Interviewer: The target is Ribonuclease 3, with this sequence: MKEEEKLTEFQKLIDYKFNNEALLAQALYTAKYGNFNNQRKHCKEFSTIGDIVLKLILALKEYDDGIRTPEGITVSKQMLESNETFKKIALTEFSLDKYVTSMNDEDLVESIILADIFEAIAGAMFLDSNRDYLTVQEKIVNKFYDKYKSEFYK

The starting minibinder is: MKTFEELLEELKEIHREMKEQGAPEINIKQANWAIKFAEWMAEKGKTKDPETVRKMREVVRLLRKLQ

A model of the two together, with the target as the first chain:
């Protein structure tokens, strides 16, 4: 699938049209790919921002669910924000293995790369939406949050 | 240092104790979620993974403080 087709299909999947599609394209580049093919611009530029934004949104949702102690919020963070959880979300809810641009020798499934890409997409969307965390909540977090509570750990 | 299996047993003990003690329902629910998460990690073969064990140790510690 060509990159332009990947970007179009992924934006339909998440129901969000990027104002600057270059941010989405970069969020989908592995560090290895970006270092060799895109002047060192890749997902990790956005992944720290995305990590922070996702953690804020998840903490707010847990607070609204009644988790109101530092201990309880931190317990939820250990489970929800684990690389294994983010990787499962990336695969099952976003099919990210189909849309990532990587080097031929990279194993996306057996590594933490998809968790990093997931965070990067959230960061890119936050930046593209003029720093609107509610857009990231609607288009990314709401897609999995209720399912996580009922299905991921059955 | 406790193994993953010892930590999972401790989570189950915490969950039982919380129910017996009448802990807030959200705390009982969190203990149950922690058990399910741990069982999922075991299914994935992660019981020896140092990061997984570290996270489990922290979860046990924090749930004890909620008691």
């Amino acid at each position: 699938m060509k990159e332009e087709e990947k970007l179009t299909e992924f934006q339909k999947l998440i129901d969000y049209k990027f104002n600057n599609e270059a941010l989405l394209a970069q969020a989908l580049y592995t560090a290895k790919y970006g270092n060799f093919n895109n002047q060192r611009k890749h997902c990790k530029e956005f992944s720290t921002i995305g990590d922070i934004v996702l953690k804020l949104i998840l903490a707010l949702k847990e607070y609204d669910d009644g988790i109101r102690t530092p201990e309880g919020i931190t317990v939820s963070k250990q489970m929800l924000e684990s690389n294994e959880t983010f990787k499962k979300i990336a695969l099952t809810e976003f099919s990210l293995d189909k849309y990532v641009t990587s080097m031929n020798d990279e194993d996306l499934v057996e590594s933490i790369i998809l968790a990093d890409i997931f965070e990067a997409i959230a960061g890119a969307m936050f930046l593209d939406s003029n720093r609107d965390y509610l857009t990231v909540q609607e288009k990314i977090v709401n897609k999995f949050y209720d399912k996580y509570k009922s299905e991921f750990y059955k | 240092m406790k193994t993953f299996e010892e930590l999972l047993e401790e989570l189950k003990e915490i969950h039982r104790e919380m129910k017996e003690q009448g802990a807030p329902e959200i705390n009982i629910k969190q203990a149950n979620w922690a058990i399910k998460f741990a069982e999922w990690m075991a299914e994935k073969g992660k019981t020896k993974d140092p990061e997984t064990v570290r996270k489990m140790r922290e979860v046990v510690r924090l749930l004890r403080k909620l008691q």

Designer: Every structure and every effect on binding here is a computer prediction, not a measurement.

Interviewer: Should I prioritize a candidate that changes the binder's glutamine 30 to leucine, lysine 55 to arginine and leucine 62 to proline?

Designer: Yes, predicted binding rises, and it becomes the working design. In helix 2, Leu30 gives up glutamine's hydrogen bonds but still rests on the target's Gly72 and Val75. In helix 3, Arg55 hydrogen-bonds to the target's Gln78, which lysine only grazed, while Pro62 keeps leucine's partners. Arginine's bonds may help, but no mutation is isolated.

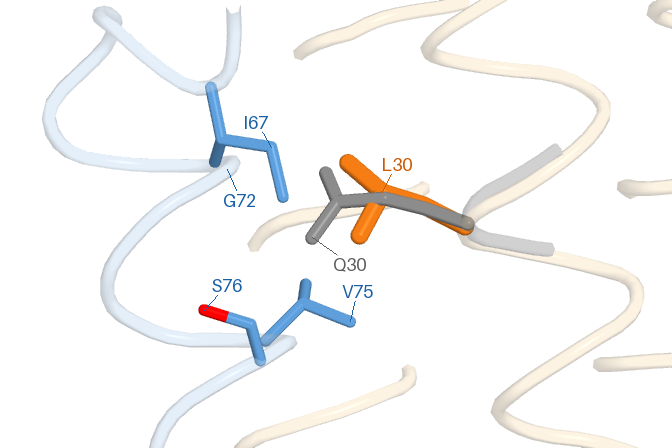
Glutamine 30 to leucine, with the old side chain gray, the new one orange and the target's Ile67, Gly72, Val75 and Ser76 blue. In every panel, a dashed line is a polar contact in that particular model; the text goes by what most predictions agree on, which may be fewer bonds.

Interviewer: Does changing alanine 34 to serine, tryptophan 40 to glutamine and lysine 44 to isoleucine sacrifice binding strength?

Designer: Yes, predicted strength drops. All three sit in helix 2. Gln40 hydrogen-bonds to the target's Lys88 but loses tryptophan's packing on Glu84 and Thr85. Uncharged Ile44 cannot keep the salt bridge to the target's Glu84, and Ser34 eases off its Met79. The new bond apparently cannot repay these losses.

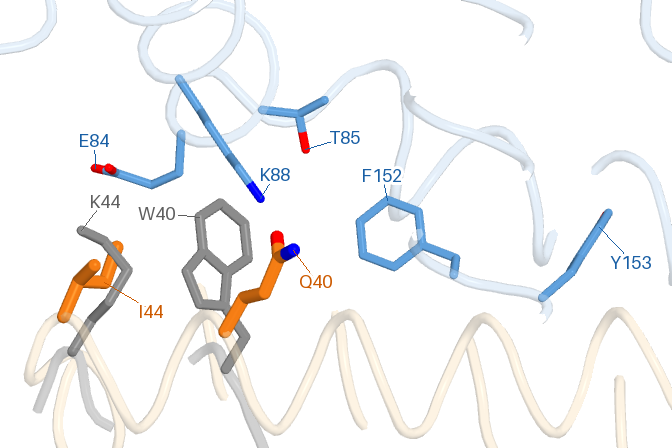
Tryptophan 40 to glutamine and lysine 44 to isoleucine, near the target's Glu84, Thr85 and Lys88.

Interviewer: Do tryptophan 33 to isoleucine and arginine 55 to proline favour binding or disfavour it?

Designer: They disfavour it in the prediction. Ile33 keeps the target's Met79 and Tyr153 and adds Lys149, but leaves Ser76 and Leu80. Pro55 has no hydrogen-bond donor, so arginine's bonds to the target's Gln78 disappear, a plausible cost.

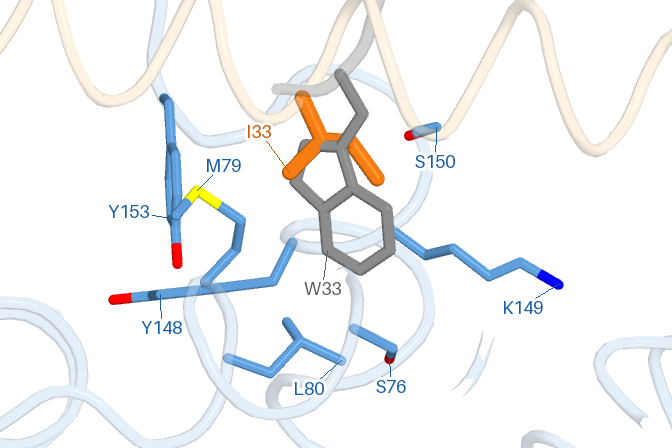
Tryptophan 33 to isoleucine, near the target's Ser76, Met79, Leu80 and Tyr153.

Interviewer: Could tryptophan 33 to methionine and glutamate 43 to lysine cost the binder some grip?

Designer: No, the modelled grip tightens, and both mutations join the working design. Met33 trades the target's Ser76 and Leu80 for Tyr148, retaining Met79 and Tyr153. A flexible, nonpolar chain may fit well beside those rings. Position 43 has no lasting target contact before or after, though its charge reversal could matter.

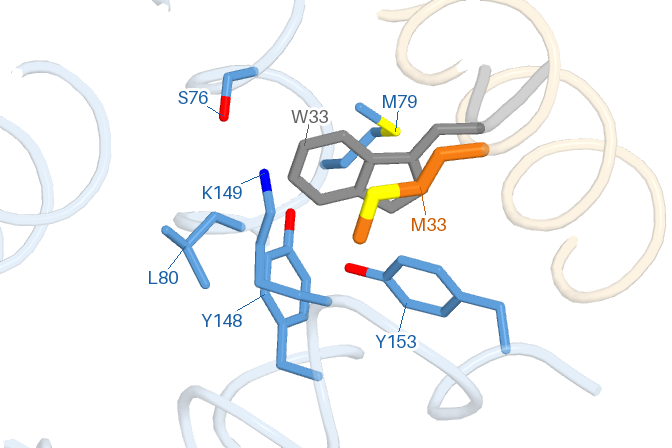
Tryptophan 33 to methionine, near the target's Met79, Tyr148 and Tyr153.

Interviewer: What follows from lysine 44 to glutamine, arginine 55 to lysine and leucine 63 to valine?

Designer: Decline, predicted to be steep, and the binder's placement becomes uncertain. Previously Lys44 paired with the target's Glu84, Arg55 bonded to its Gln78 backbone and Leu63 touched its Val75. Removing a charge and shortening two side chains may undermine all three.

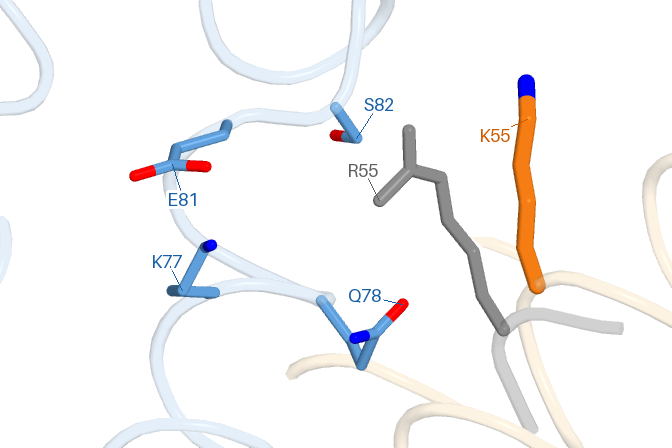
Arginine 55 to lysine, laid onto the earlier design's pose, near the target's Gln78 and Ser82.

Interviewer: True or false: leucine 30 to tryptophan with arginine 54 to leucine would boost affinity.

Designer: False; predicted affinity falls sharply. Trp30 keeps leucine's partners and adds the target's Ile67 and Tyr153, but the binder's Phe37 and Trp40 lose that tyrosine. The bulky ring may displace helix 2. Leu54 loses only a faint contact with the target's Gln78.

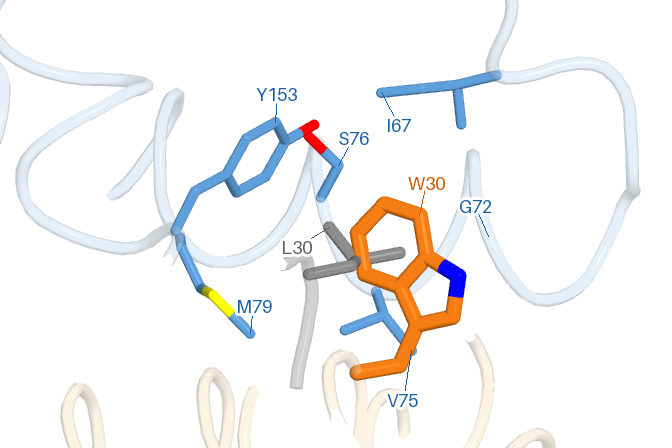
Leucine 30 to tryptophan, near the target's Ile67, Gly72, Val75 and Tyr153.

Interviewer: Should I prioritize phenylalanine 37 to alanine with methionine 41 to arginine?

Designer: No, predicted binding plunges, and no reliable arrangement emerges. Phe37 covered the target's Met79, Ser82 and Tyr153, and Met41 lay against its Glu84. Alanine probably leaves a gap, and arginine's potential attraction to that glutamate brings no rescue.

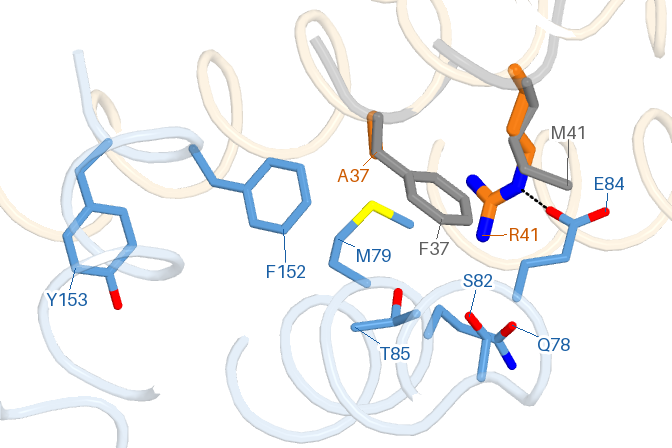
Phenylalanine 37 to alanine and methionine 41 to arginine, near the target's Met79, Glu84 and Tyr153.

Interviewer: Do leucine 30 to isoleucine and arginine 55 to tryptophan sacrifice strength?

Designer: Yes, a great deal, by prediction. Ile30 exchanges the target's Ser76 for Ile67. Trp55 settles on the target's Met79, abandoning Ser82 and the hydrogen bond to Gln78's backbone. That polar patch seems to suit arginine better than a large ring.

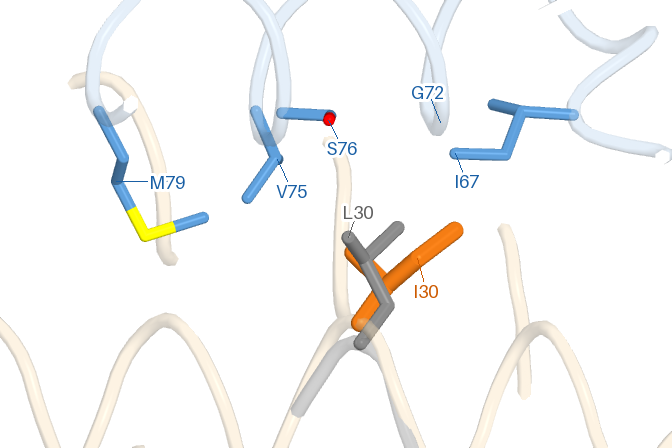
Leucine 30 to isoleucine, near the target's Ile67, Val75 and Ser76.

Interviewer: Is binding favoured or disfavoured by isoleucine 26 to valine with proline 62 to leucine?

Designer: Disfavoured, in the model. Val26, in helix 2, still touches the target's Ile67, and Leu62 still meets its Glu71, Thr74 and Val75, so those contacts don't explain it. Elsewhere, the binder's Phe37 and Trp40 leave the target's Tyr153, hinting at a shifted fit.

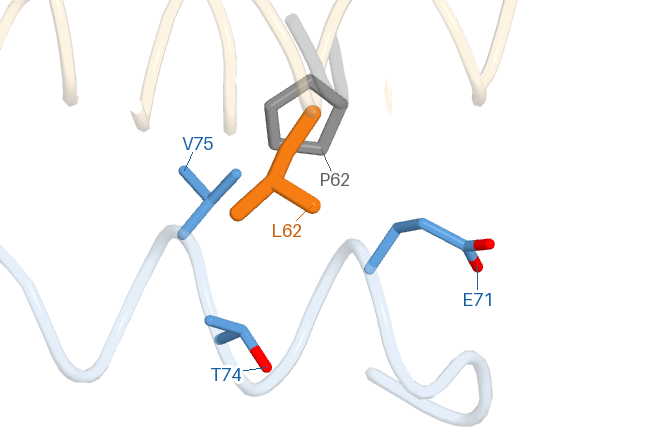
Proline 62 to leucine, beside the target's Glu71, Thr74 and Val75.

Interviewer: Could leucine 30 to phenylalanine, alanine 34 to serine and glutamate 58 to phenylalanine cost some grip?

Designer: Yes, the predicted grip loosens greatly. Phe30 reaches the target's Ile67 but leaves Ser76, and the binder's Ile26 loses its own contact with Ile67. Ser34 only brushes the target, and Phe58 meets its Gln78 as glutamate did. A ring at 30 may again be too bulky.

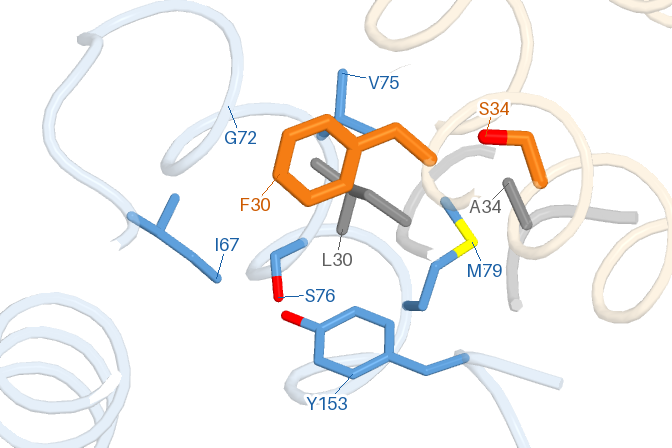
Leucine 30 to phenylalanine and alanine 34 to serine, near the target's Ile67, Val75 and Met79.

Interviewer: What verdict describes the effect of lysine 36 to arginine, valine 59 to aspartate and arginine 61 to tryptophan?

Designer: Decline, and a large one as computed. Lys36 grazed the target's Tyr153; Arg36 bonds to its Glu151 backbone but approaches the likewise positive Lys154. Asp59 largely loses valine's packing on the target's Gln78, perhaps because a charge resists burial there. Trp61 loses a marginal contact with the target's Thr74.

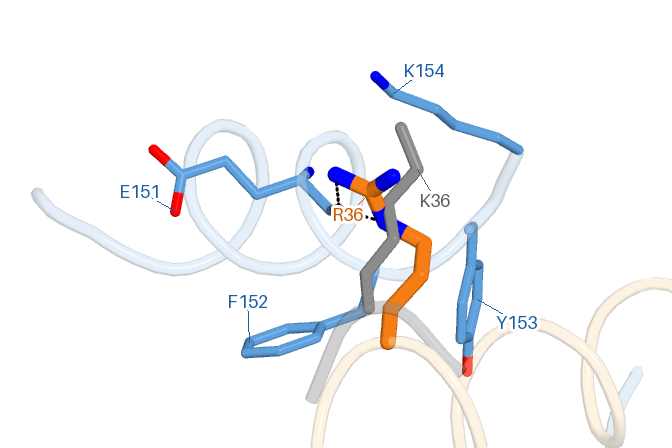
Lysine 36 to arginine, near the target's Glu151, Phe152 and Lys154.

Interviewer: True or false: tryptophan 40 to asparagine with lysine 65 to tyrosine would raise affinity.

Designer: False; expected affinity drops steeply, and the new contacts are too uncertain to describe. Trp40 spanned the target's Glu84, Thr85, Lys88 and Tyr153, a surface probably too broad for small, polar asparagine. Tyrosine also removes a positive charge beside the target's Glu71.

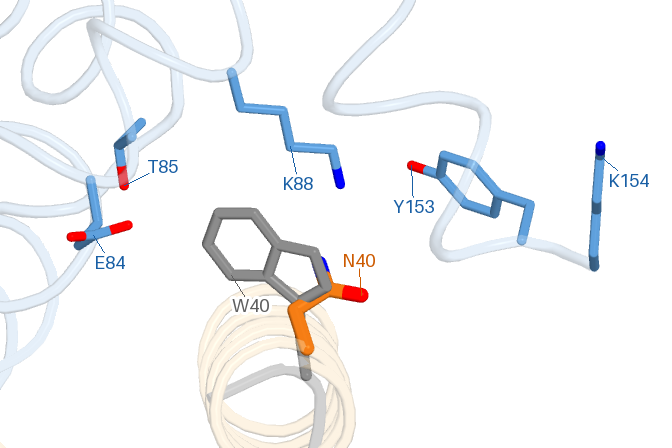
Tryptophan 40 to asparagine, near the target's Glu84, Thr85, Lys88 and Tyr153.

Interviewer: Would you prioritize lysine 44 to histidine with lysine 65 to valine?

Designer: No, predicted binding is much weaker. His44, shorter and mostly neutral, loses the salt bridge and all stable contact with the target. Val65 still touches the target's Glu71 but cannot complement its charge. These acidic sites seem to prefer lysine.

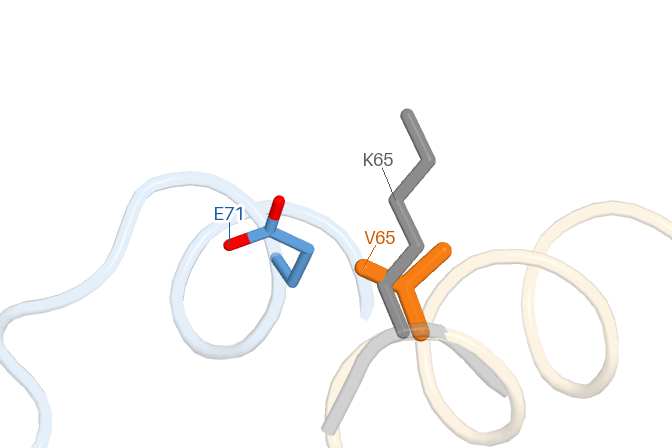
Lysine 65 to valine, beside the target's Glu71.

Interviewer: Is strength sacrificed by asparagine 32 to histidine, phenylalanine 37 to tryptophan and valine 59 to isoleucine?

Designer: No, predicted strength is roughly preserved, so the working design stays as it is. Position 32 remains without a steady partner. Trp37 keeps the target's Met79 but loses Ser82 and Tyr153, while Ile59 adds its Val75 to Gln78. Gains and losses may cancel.

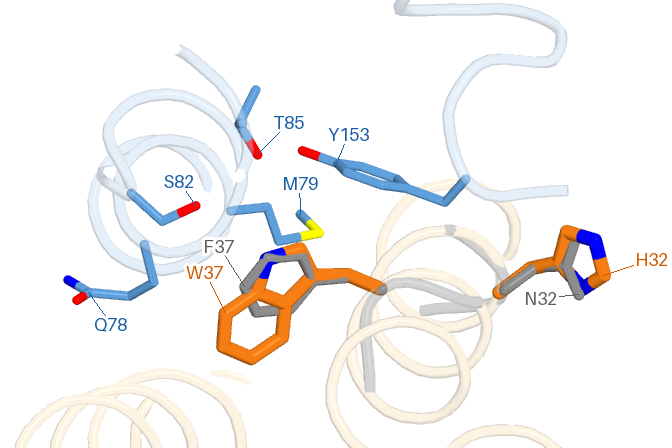
Phenylalanine 37 to tryptophan and asparagine 32 to histidine, with the target's Met79, Ser82 and Tyr153.

Interviewer: Do phenylalanine 37 to isoleucine, tryptophan 40 to asparagine and proline 62 to isoleucine favour binding or disfavour it?

Designer: They strongly disfavour it in the prediction, which finds no trustworthy placement. The rings at 37 and 40 covered the target from Met79 to Lys88, and losing both probably strips away much of the packing. How Ile62 would replace proline against the target's Val75 is unclear.

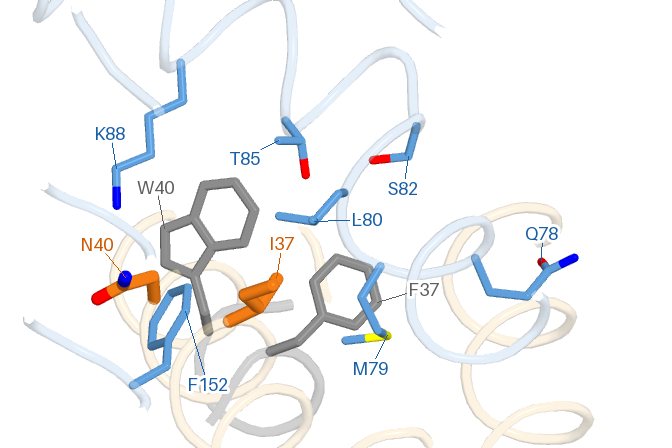
Phenylalanine 37 to isoleucine and tryptophan 40 to asparagine, near the target's Met79, Thr85 and Lys88.

Interviewer: Could leucine 30 to isoleucine, proline 62 to alanine and leucine 66 to phenylalanine loosen the grip?

Designer: Yes, the computed grip is far looser. Ile30 gains the target's Ile67 but loses Gly72 and Ser76, and smaller Ala62 no longer reaches its Val75. Phe66 adds the target's Gly72 to Glu71, apparently without compensating. Isoleucine branches nearer the backbone than leucine, which may fit poorly at 30.

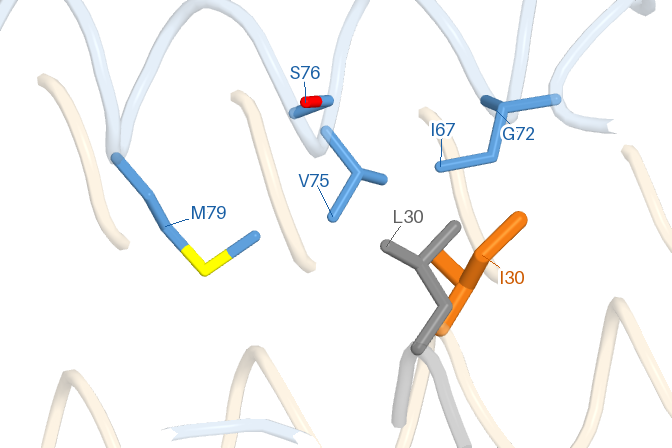
Leucine 30 to isoleucine, near the target's Gly72, Val75 and Ser76.

Interviewer: What comes of isoleucine 26 to valine with valine 59 to isoleucine?

Designer: Improvement, as predicted, and both mutations enter the working design. Val26 now touches the target's Gly66 as well as Ile67, perhaps nestling closer to that loop. Ile59 keeps the target's Gln78, and the binder's Arg55 gains a hydrogen bond to the backbone of the target's Glu81. Each mutation appeared earlier, in different company, without an overall gain, so neither earns sole credit.

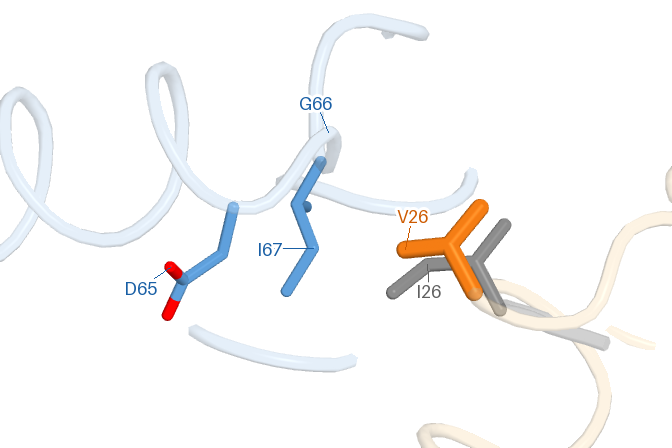
Isoleucine 26 to valine, beside the target's Asp65, Gly66 and Ile67.

Interviewer: Which design comes out best overall?

Designer: That one, with a confidently modelled interface and much better predicted binding than the start. It carries Val26, Leu30, Met33, Lys43, Arg55, Ile59 and Pro62: MKTFEELLEELKEIHREMKEQGAPEVNIKLANMAIKFAEWMAKKGKTKDPETVRRMREIVRPLRKLQ

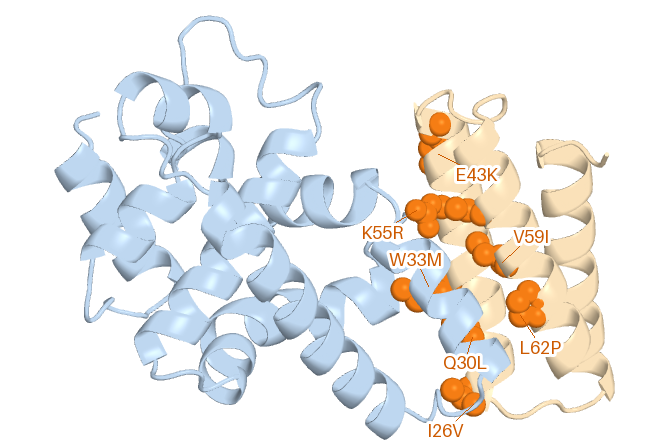
The final complex, with the target pale blue, the binder pale orange and side chains that differ from the start as orange spheres.

Interviewer: What does this target want from a binder?

Designer: The predictions favour nonpolar packing along helix 2: valine 26 at the target's Gly66 and Ile67, leucine 30 over Gly72 and Val75, methionine 33 among Met79, Tyr148 and Tyr153, and aromatic rings at 37 and 40 covering Met79 to Lys88. In helix 3, they favour nonpolar isoleucine 59 against the target's Gln78 and proline 62 against Val75, although proline usually strains a helix. They also favour arginine 55 bonding to the target's Gln78 and Glu81, and lysines 44 and 65 facing its Glu84 and Glu71.

They argue against rings or isoleucine at 30, giving up the rings at 37 and 40, aspartate at 59, and removing the positive charges at 44, 55 and 65. Every candidate combines mutations, so these preferences are inferences from combinations.